User: The target is small ribosomal subunit protein uS9 from Elusimicrobiota: MGKNEAVRATGRRKNAIAQVRVLPKGEGKITVNAKPVEIYFNGLPHQVRDVRSPLEVIESAKGNDYVVKVIGGGISGQAGAARHAIARALVKVDEKNKKALKAAGFLTRDPRMVERKKSGQPKARKRFQYSKR

The starting nanobody, numbered sequentially along its chain, is: QVQLQESGGGLVQAGGSLRLSCAASGSISLGLFVGWYRQAPGKQRELLASIIDGVRLDYADSVKDRFTISRDNAKNTVYLQINSLKPEDTAVYYCNSQSFPGWDEIDDYWGQGTQVTVSS

Predicted structure:
Amino acid sequence: MGKNEAVRATGRRKNAIAQVRVLPKGEGKITVNAKPVEIYFNGLPHQVRDVRSPLEVIESAKGNDYVVKVIGGGISGQAGAARHAIARALVKVDEKNKKALKAAGFLTRDPRMVERKKSGQPKARKRFQYSKR
Amino acid sequence: QVQLQESGGGLVQAGGSLRLSCAASGSISLGLFVGWYRQAPGKQRELLASIIDGVRLDYADSVKDRFTISRDNAKNTVYLQINSLKPEDTAVYYCNSQSFPGWDEIDDYWGQGTQVTVSS
Repeated sequence: MGKNEAVRATGRRKNAIAQVRVLPKGEGKITVNAKPVEIYFNGLPHQVRDVRSPLEVIESAKGNDYVVKVIGGGISGQAGAARHAIARALVKVDEKNKKALKAAGFLTRDPRMVERKKSGQPKARKRFQYSKR
Repeated sequence: QVQLQESGGGLVQAGGSLRLSCAASGSISLGLFVGWYRQAPGKQRELLASIIDGVRLDYADSVKDRFTISRDNAKNTVYLQINSLKPEDTAVYYCNSQSFPGWDEIDDYWGQGTQVTVSS
């Protein structure tokens, strides 16, 4: 029932990229690269707060768990990428979430980003072709 | 077996320059993210420069006006030009390549490093 229906999204900040998978019927737990978010960011409260902030805007989001994978960038960029990925996943869970997340600024990636592809795929030539690696 | 291989390190006088190379060999290609790191004795490894999607560059503030990263996809190689070298740049320099093979997985490859030693 929830196998291939898991909600997934990608987020970006600077040279960091995050992928998230939403697990329904959870308790608001977030893991980053197989570690609790608090452990992954070594207890740094700013980064942890950034990653969790979409859950404070969308109360129903605390009913899910989130599995996040990040690559690239530094710690701040990775936290921003994860926040962006979670926010985009929450819009996919329920389109009604979009207004609040947009107002909070969580649907905008790094202002210094180059142009995003039309469908949200990486800006790619033929070798990227819409699919993720 | 497949590896990332750094080269181009060595001993150089302060003020000098080196060009470091990171070549992927075997069946792998350089990934979506490629970064250059360094680690001096007794210090933590630090990210200096990175390139993502072959086009977006980022630099640590400590090196942004002296280091340049570039990528040659035909040679499956990333370069780090390091100019105006100072004794504090002495470290082992590492290349890292990361990608997402799937939604829940990370490919994460590191080279063995190349020593850069800057004498005064």

Expert: All structures and outcomes here come from computation, and none from experiment.

User: What do the binder mutations Leu32Gln and Arg56Asn do in the first round?

Expert: Predicted affinity is higher, and this becomes the running best. Gln32 lies against target Ile17, as the leucine did. Asn56 keeps the backbone hydrogen bond to target Asn15 and gives up contact with Met113, but it also removes a positive charge near target Arg109, which may relieve repulsion. The binder shifts, bringing its Phe100 against target Ala18, its Trp103 against Thr10 and its Asp104 into a salt bridge with Arg8. Neither mutation can be credited alone.

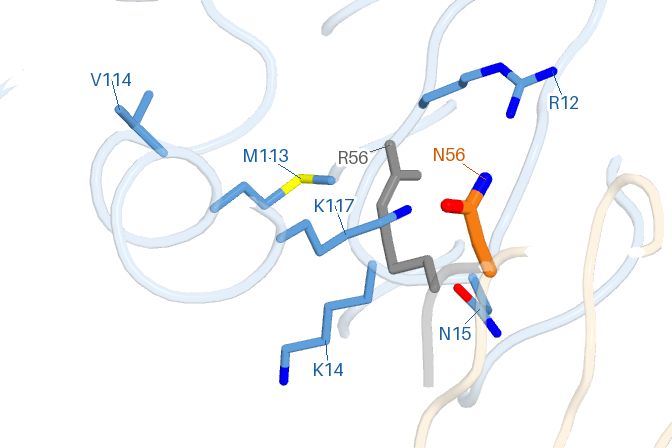
Arg56Asn, with the old side chain in gray, the new one in orange and target residues including Asn15 and Met113 in blue. Dashes in these pictures mark polar contacts in a single prediction; only those that persist from model to model count as bonds in the text.

User: What about Ser50Asp with Ile106Leu?

Expert: Predicted affinity is far lower, so neither is kept. In the running best, Ser50 hydrogen-bonds to target Asn15, and Ile106 rests against target Lys69 and Ile71. The variant cannot be placed reliably, so its contacts are unknown. A charge may be hard to accommodate where the small serine sits, though the reshaped side chain at 106 could also matter.

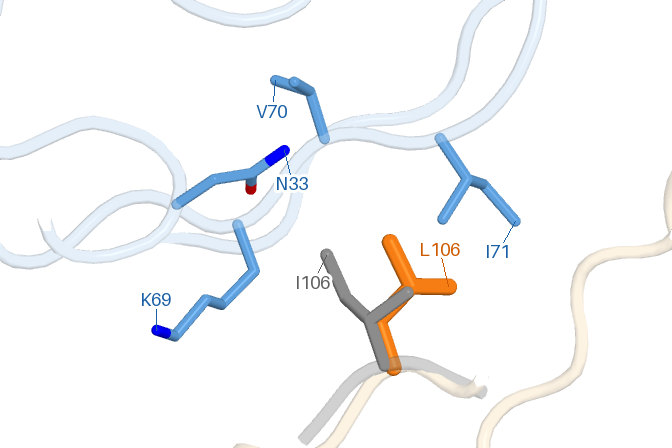
Ile106Leu overlaid on the earlier design's pose, near target Lys69 and Ile71.

User: And Ser50His with Trp103Gln?

Expert: This pair also gives far lower predicted affinity and is dropped. No dependable binding arrangement emerges. Histidine is much bulkier than the serine beside target Asn15, and glutamine lacks the broad ring that binder Trp103 lays across target Arg8, Ala9, Thr10 and Gln19. Either could be responsible.

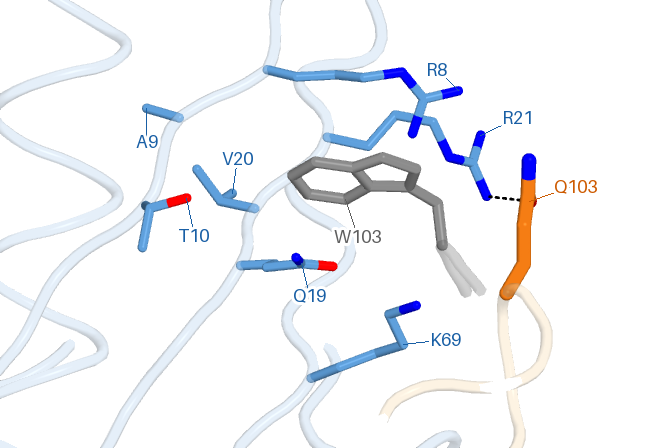
Trp103Gln beside target Arg8, Ala9, Thr10 and Gln19.

User: How does Trp103Gln fare alongside Phe100Asn?

Expert: Predicted affinity falls steeply, and the running best stands. Binder Phe100, in CDR3, covers two target strands, at Ile17 to Gln19 and Lys69 to Ile71. Replacing both it and Trp103 with smaller polar amides probably removes much of the loop's packing surface, although the variant's placement is too uncertain to show this.

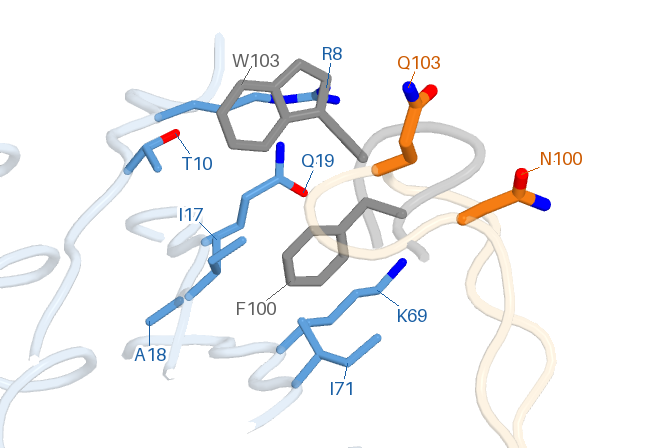
Phe100Asn and Trp103Gln with target Arg8, Ile17, Gln19 and Ile71.

User: What happens with Phe33Leu, Trp103Phe and Asp104Tyr?

Expert: The variant is set aside with much lower predicted affinity. Again there is no trustworthy model of the complex. The mutations shrink binder Phe33, which meets target Gly72, reduce the ring at 103, and remove the charge that pairs with target Arg8 and Arg21. Their effects cannot be separated.

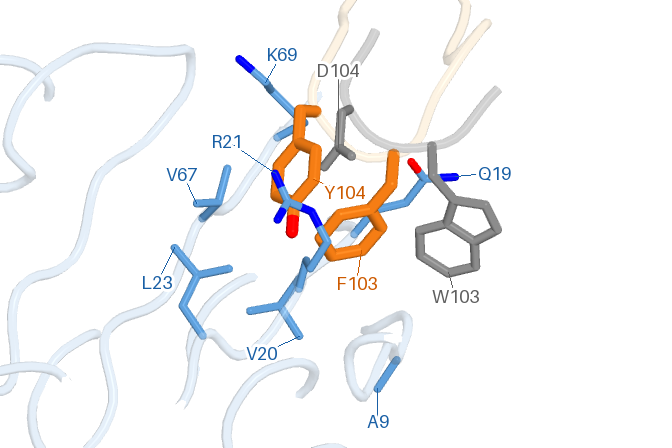
Trp103Phe and Asp104Tyr overlaid on the earlier design's pose, near target Gln19, Arg21 and Lys69.

User: What comes of Leu57Val, Asp58Glu and Phe100Arg?

Expert: Predicted affinity is far lower, and none carries forward. In CDR2, position 57 still only grazes target Asn15, while Glu58 gains a salt bridge to target Lys14 and a hydrogen bond to the Asn15 backbone. Arg100 hydrogen-bonds to target Gln19 but loses the ring's contacts with Ala18, Lys69 and Val70. Binder Trp103 also leaves target Thr10, and Asp104 parts from Arg8. The new polar bonds apparently cannot offset these losses.

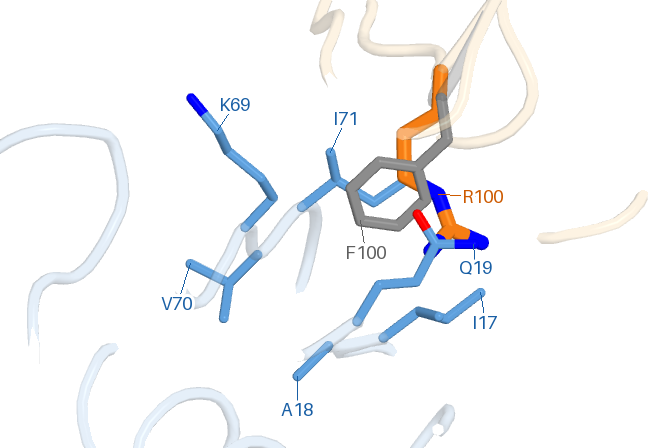
Phe100Arg among target Ile17, Gln19, Lys69 and Ile71.

User: How about Ile52Leu, Asp104Trp and Ile106Met?

Expert: This round yields higher predicted affinity and a new running best. Trp104 gives up the salt bridges to target Arg8 and Arg21, but spreads over Gln19 to Arg21 and Val67 to Lys69, with backbone hydrogen bonds to Gln19 and Lys69. A large ring plausibly suits these valines and the long hydrocarbon stems of arginine and lysine, though this round does not isolate it.

Leu52 keeps contact with target Asn15 and Ile17, and Met106 holds target Ile71 but not Lys69. Binder Asp58 eases away from target Asn15, and Trp103 from Thr10.

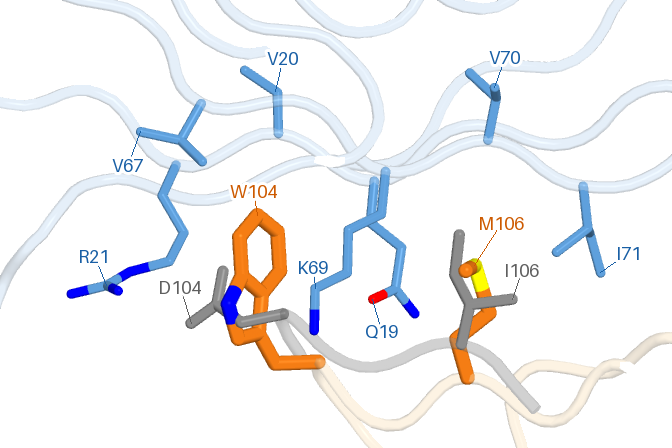
Asp104Trp and Ile106Met with target Gln19, Arg21, Val67, Lys69 and Ile71.

User: What do Ile51Phe and Phe100Tyr do to that design?

Expert: They leave predicted affinity much lower and are discarded. Binder position 51 only brushes target Asn15 with either side chain. Tyr100 hydrogen-bonds to the backbone of target Ile17, Lys69 and Val70, but loses packing against Ala18 and Val70. Burying a hydroxyl may cost more than those bonds return, or the bulkier Phe51 may disturb CDR2.

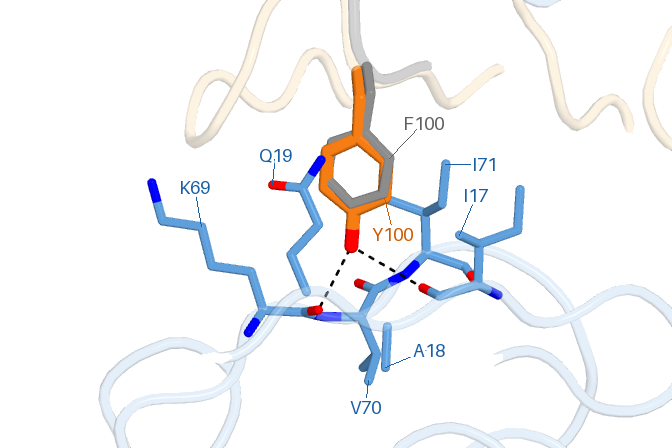
Phe100Tyr near target Ile17, Lys69 and Val70, with the old binder overlaid on the new pose.

User: And Ser29Ile, Phe33Tyr and Gly102Ser?

Expert: Predicted affinity rises, and all three join the running best. Their contacts do not explain why: position 29 has no lasting target contact, Tyr33 meets target Asn15 and Gly72 as the phenylalanine did, and position 102 still skims target Gln19. Elsewhere, binder Gln32 gains target Ile71, while Phe100 loses Ala18 and Trp103 loses Ala9.

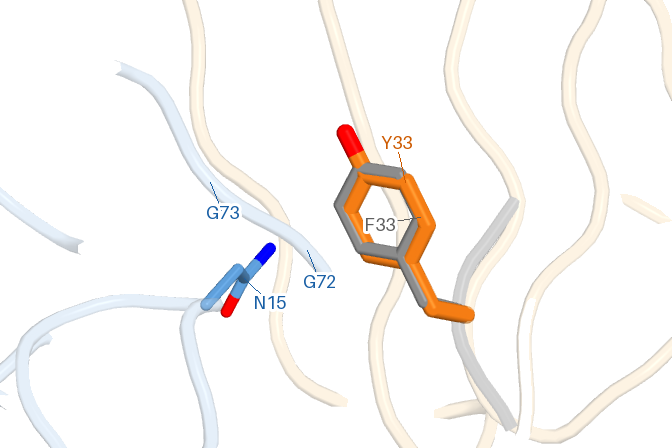
Phe33Tyr near target Asn15, Gly72 and Gly73, with the old binder overlaid on the new pose.

User: What is the effect of Gln32Pro, Asp53Glu and Trp104Asp?

Expert: Predicted affinity is far lower, so the running best is unchanged. Pro32 loses target Ile71, while Glu53 preserves the salt bridge to target Arg12. Asp104 retains only a backbone hydrogen bond to target Lys69. Losing the tryptophan's packing is a likely cost, and proline may also constrain CDR1.

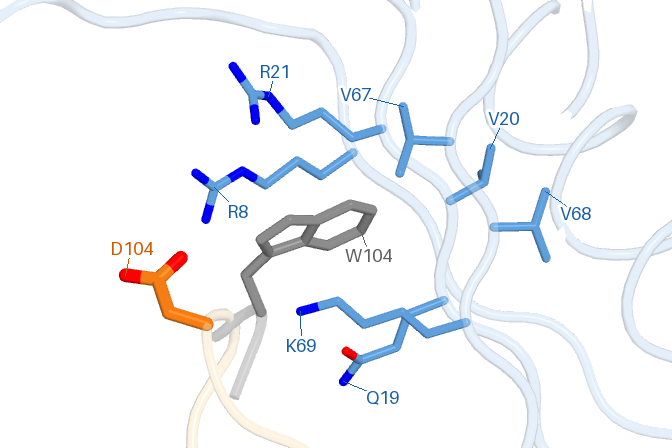
Trp104Asp with target Gln19, Arg21, Val67 and Lys69.

User: Suppose Trp104Asp comes with Tyr33Phe and Trp103Tyr?

Expert: That combination has much lower predicted affinity and is not kept. The binder shifts, Asp104 forms salt bridges with target Arg8 and Arg21, and Tyr103 adds a hydrogen bond to target Thr10 while staying against Arg8 and Gln19. However, the broad packing at 104 disappears, Phe33 loses target Asn15, and binder Gln32 loses Ile71. Charge pairing seems a poor substitute for that coverage.

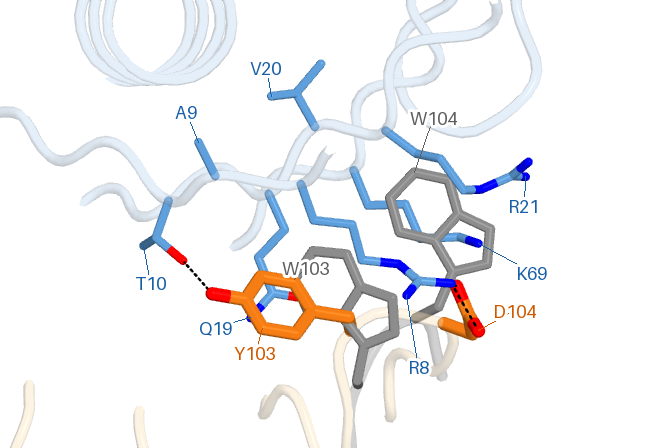
Trp103Tyr and Trp104Asp beside target Arg8, Thr10, Gln19 and Arg21.

User: What about Tyr33Phe, Val55Arg and Trp104Asp?

Expert: Predicted affinity again drops sharply, and the variant is dropped. Neither residue at binder position 55 engages the target steadily. Phe33 keeps target Gly72 but loses Asn15, and Asp104 is left with its backbone bond to target Lys69. Binder Trp103 gains target Ala9, while Gln32 loses Ile71. Reduced packing in both CDR1 and CDR3 may be the cause.

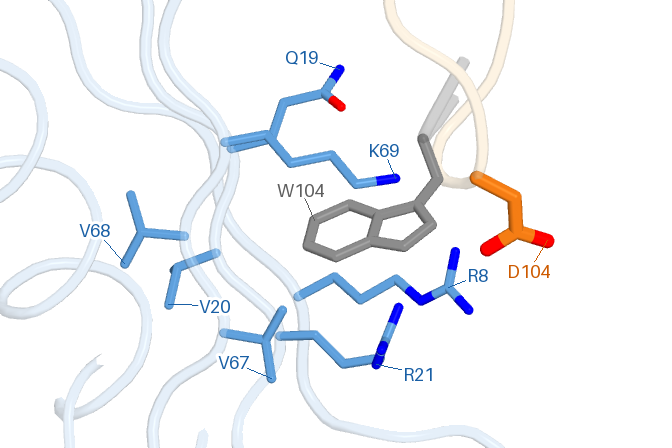
Trp104Asp near target Val20, Val67, Val68 and Lys69.

User: How do Gly54Arg, Asp58Trp and Ser102Gly fare?

Expert: They give far lower predicted affinity and are left behind. Position 54 has no stable target contact either way, Trp58 settles against target Asn15 where the aspartate hardly reached, and position 102 remains marginal at target Gln19. Binder Tyr33 loses Asn15. These small changes do not account well for so large a drop.

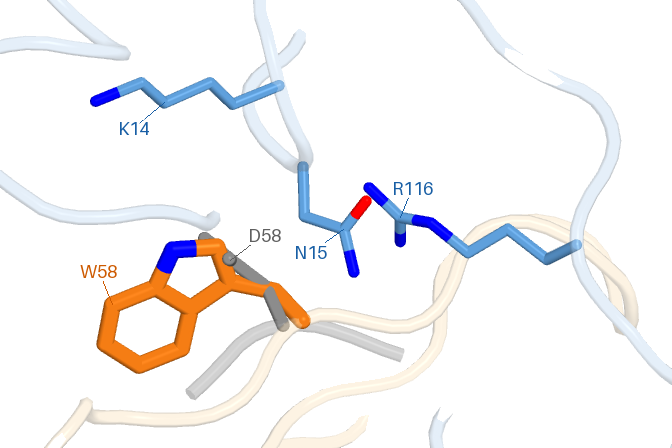
Asp58Trp with target Lys14, Asn15 and Arg116.

User: And Gly54Met, Phe100Leu and Trp104Met?

Expert: The running best stays, as predicted affinity is much lower. Met54 finds no steady partner. Leu100 keeps target Ile17, Gln19 and Ile71 but misses Lys69 and Val70. Met104 retains much of the tryptophan's patch but loses target Val68 and Lys69. Although binder Trp103 gains target Ala9 and Thr10, and Met106 gains Lys69, the result suggests that hydrophobic side chains need aromatic breadth to span these strands.

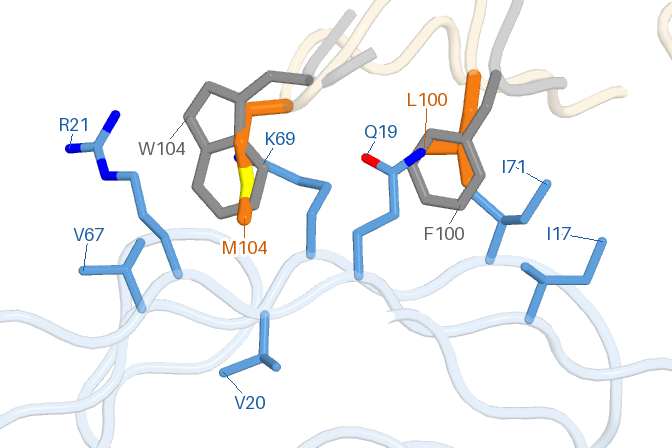
Phe100Leu and Trp104Met among target Ile17, Gln19, Val67 and Lys69.

User: What do Ile51Met, Val55Thr and Ser102Thr do?

Expert: Predicted affinity is about the same, and they are not adopted. Met51 grazes target Asn15 as isoleucine did, position 55 stays unengaged, and Thr102 loses a faint contact with target Gln19. Binder Trp103 picks up target Ala9. These peripheral positions appear to tolerate modest changes.

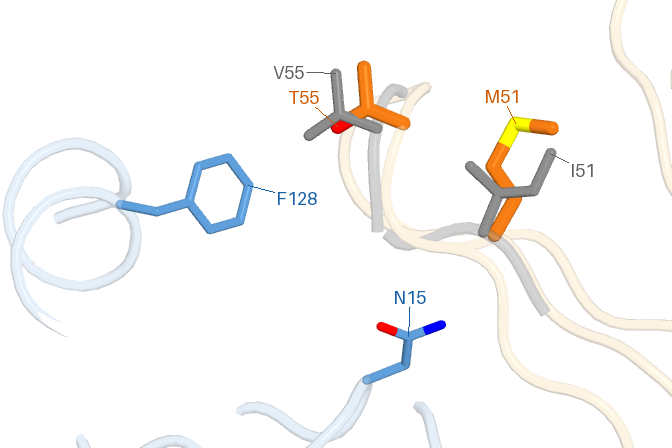
Ile51Met and Val55Thr with target Asn15 and Phe128.

User: What happens with Tyr33His, Asp53Asn and Phe100Met?

Expert: Predicted affinity is far lower, so none is retained. His33 keeps target Asn15 and Gly72 and adds a hydrogen bond to the Gly73 backbone. Neutral Asn53 loses the salt bridge to target Arg12, and Met100 loses target Val70. Those losses may outweigh the gains, which include binder Asp58 pairing with target Lys14 and Trp103 reaching Ala9.

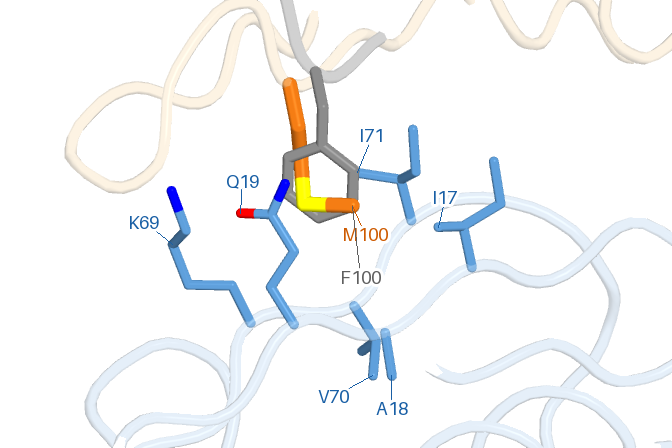
Phe100Met beside target Ile17, Gln19, Val70 and Ile71.

User: How about Val55Gly with Trp104Asp?

Expert: Predicted affinity is lower, and the running best holds. Position 55 still lacks a steady contact, and Asp104 only skims target Arg8, Arg21 and Lys69. Binder Trp103 gains target Ala9 and a backbone hydrogen bond to Lys69, but binder Gln32 loses Ile71 and Leu52 loses Ile17. The missing tryptophan is the likelier cause, though glycine could also loosen CDR2.

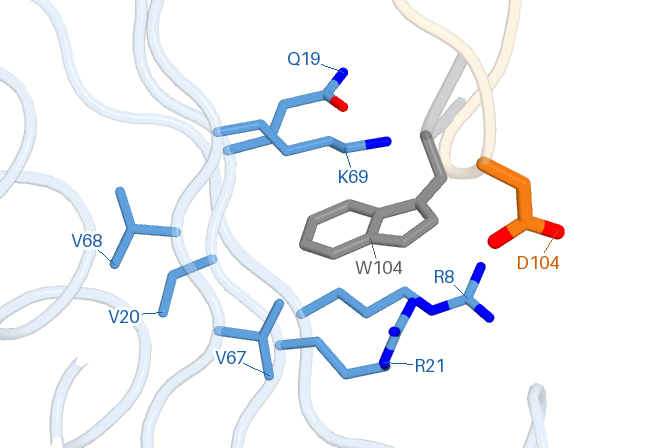
Trp104Asp with target Arg8, Arg21 and Lys69.

User: Which design is best overall?

Expert: The design from round nine, whose predicted affinity is far higher than the start's and whose interface is modelled with confidence. It carries Ser29Ile, Leu32Gln, Phe33Tyr, Ile52Leu, Arg56Asn, Gly102Ser, Asp104Trp and Ile106Met.

Its sequence is: QVQLQESGGGLVQAGGSLRLSCAASGSIILGQYVGWYRQAPGKQRELLASILDGVNLDYADSVKDRFTISRDNAKNTVYLQINSLKPEDTAVYYCNSQSFPSWWEMDDYWGQGTQVTVSS

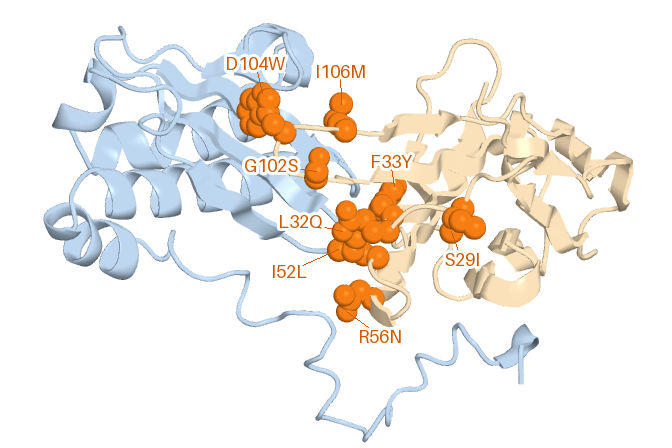
The whole final complex, with the target pale blue, the binder pale orange and side chains that differ from the start as orange spheres.

User: What does this target want from a binder?

Expert: The predictions favor an aromatic CDR3 spread across the target's strands: Phe100 over Ile17, Gln19 and Lys69 to Ile71, Trp103 against Arg8 and Gln19, and Trp104 across Gln19 to Arg21 and Val67 to Lys69. Binder Gln32, Gln98 and Met106 gather around target Ile71, while binder Tyr33 and Leu47 cover the loop at Gly72 and Gly73.

In CDR2, they favor small, neutral hydrogen-bonding residues, Ser50 and Asn56, at target Asn15, an aliphatic Leu52 against Ile17, and an acidic Asp53 facing Arg12.

They argue against replacing Phe100, even with tyrosine, shrinking either tryptophan, putting bulk or charge at 50, or placing a positive charge at 56. Because the mutations come in groups, each preference is an inference, but added polar bonds repeatedly fail to rescue predicted affinity when aromatic packing is lost.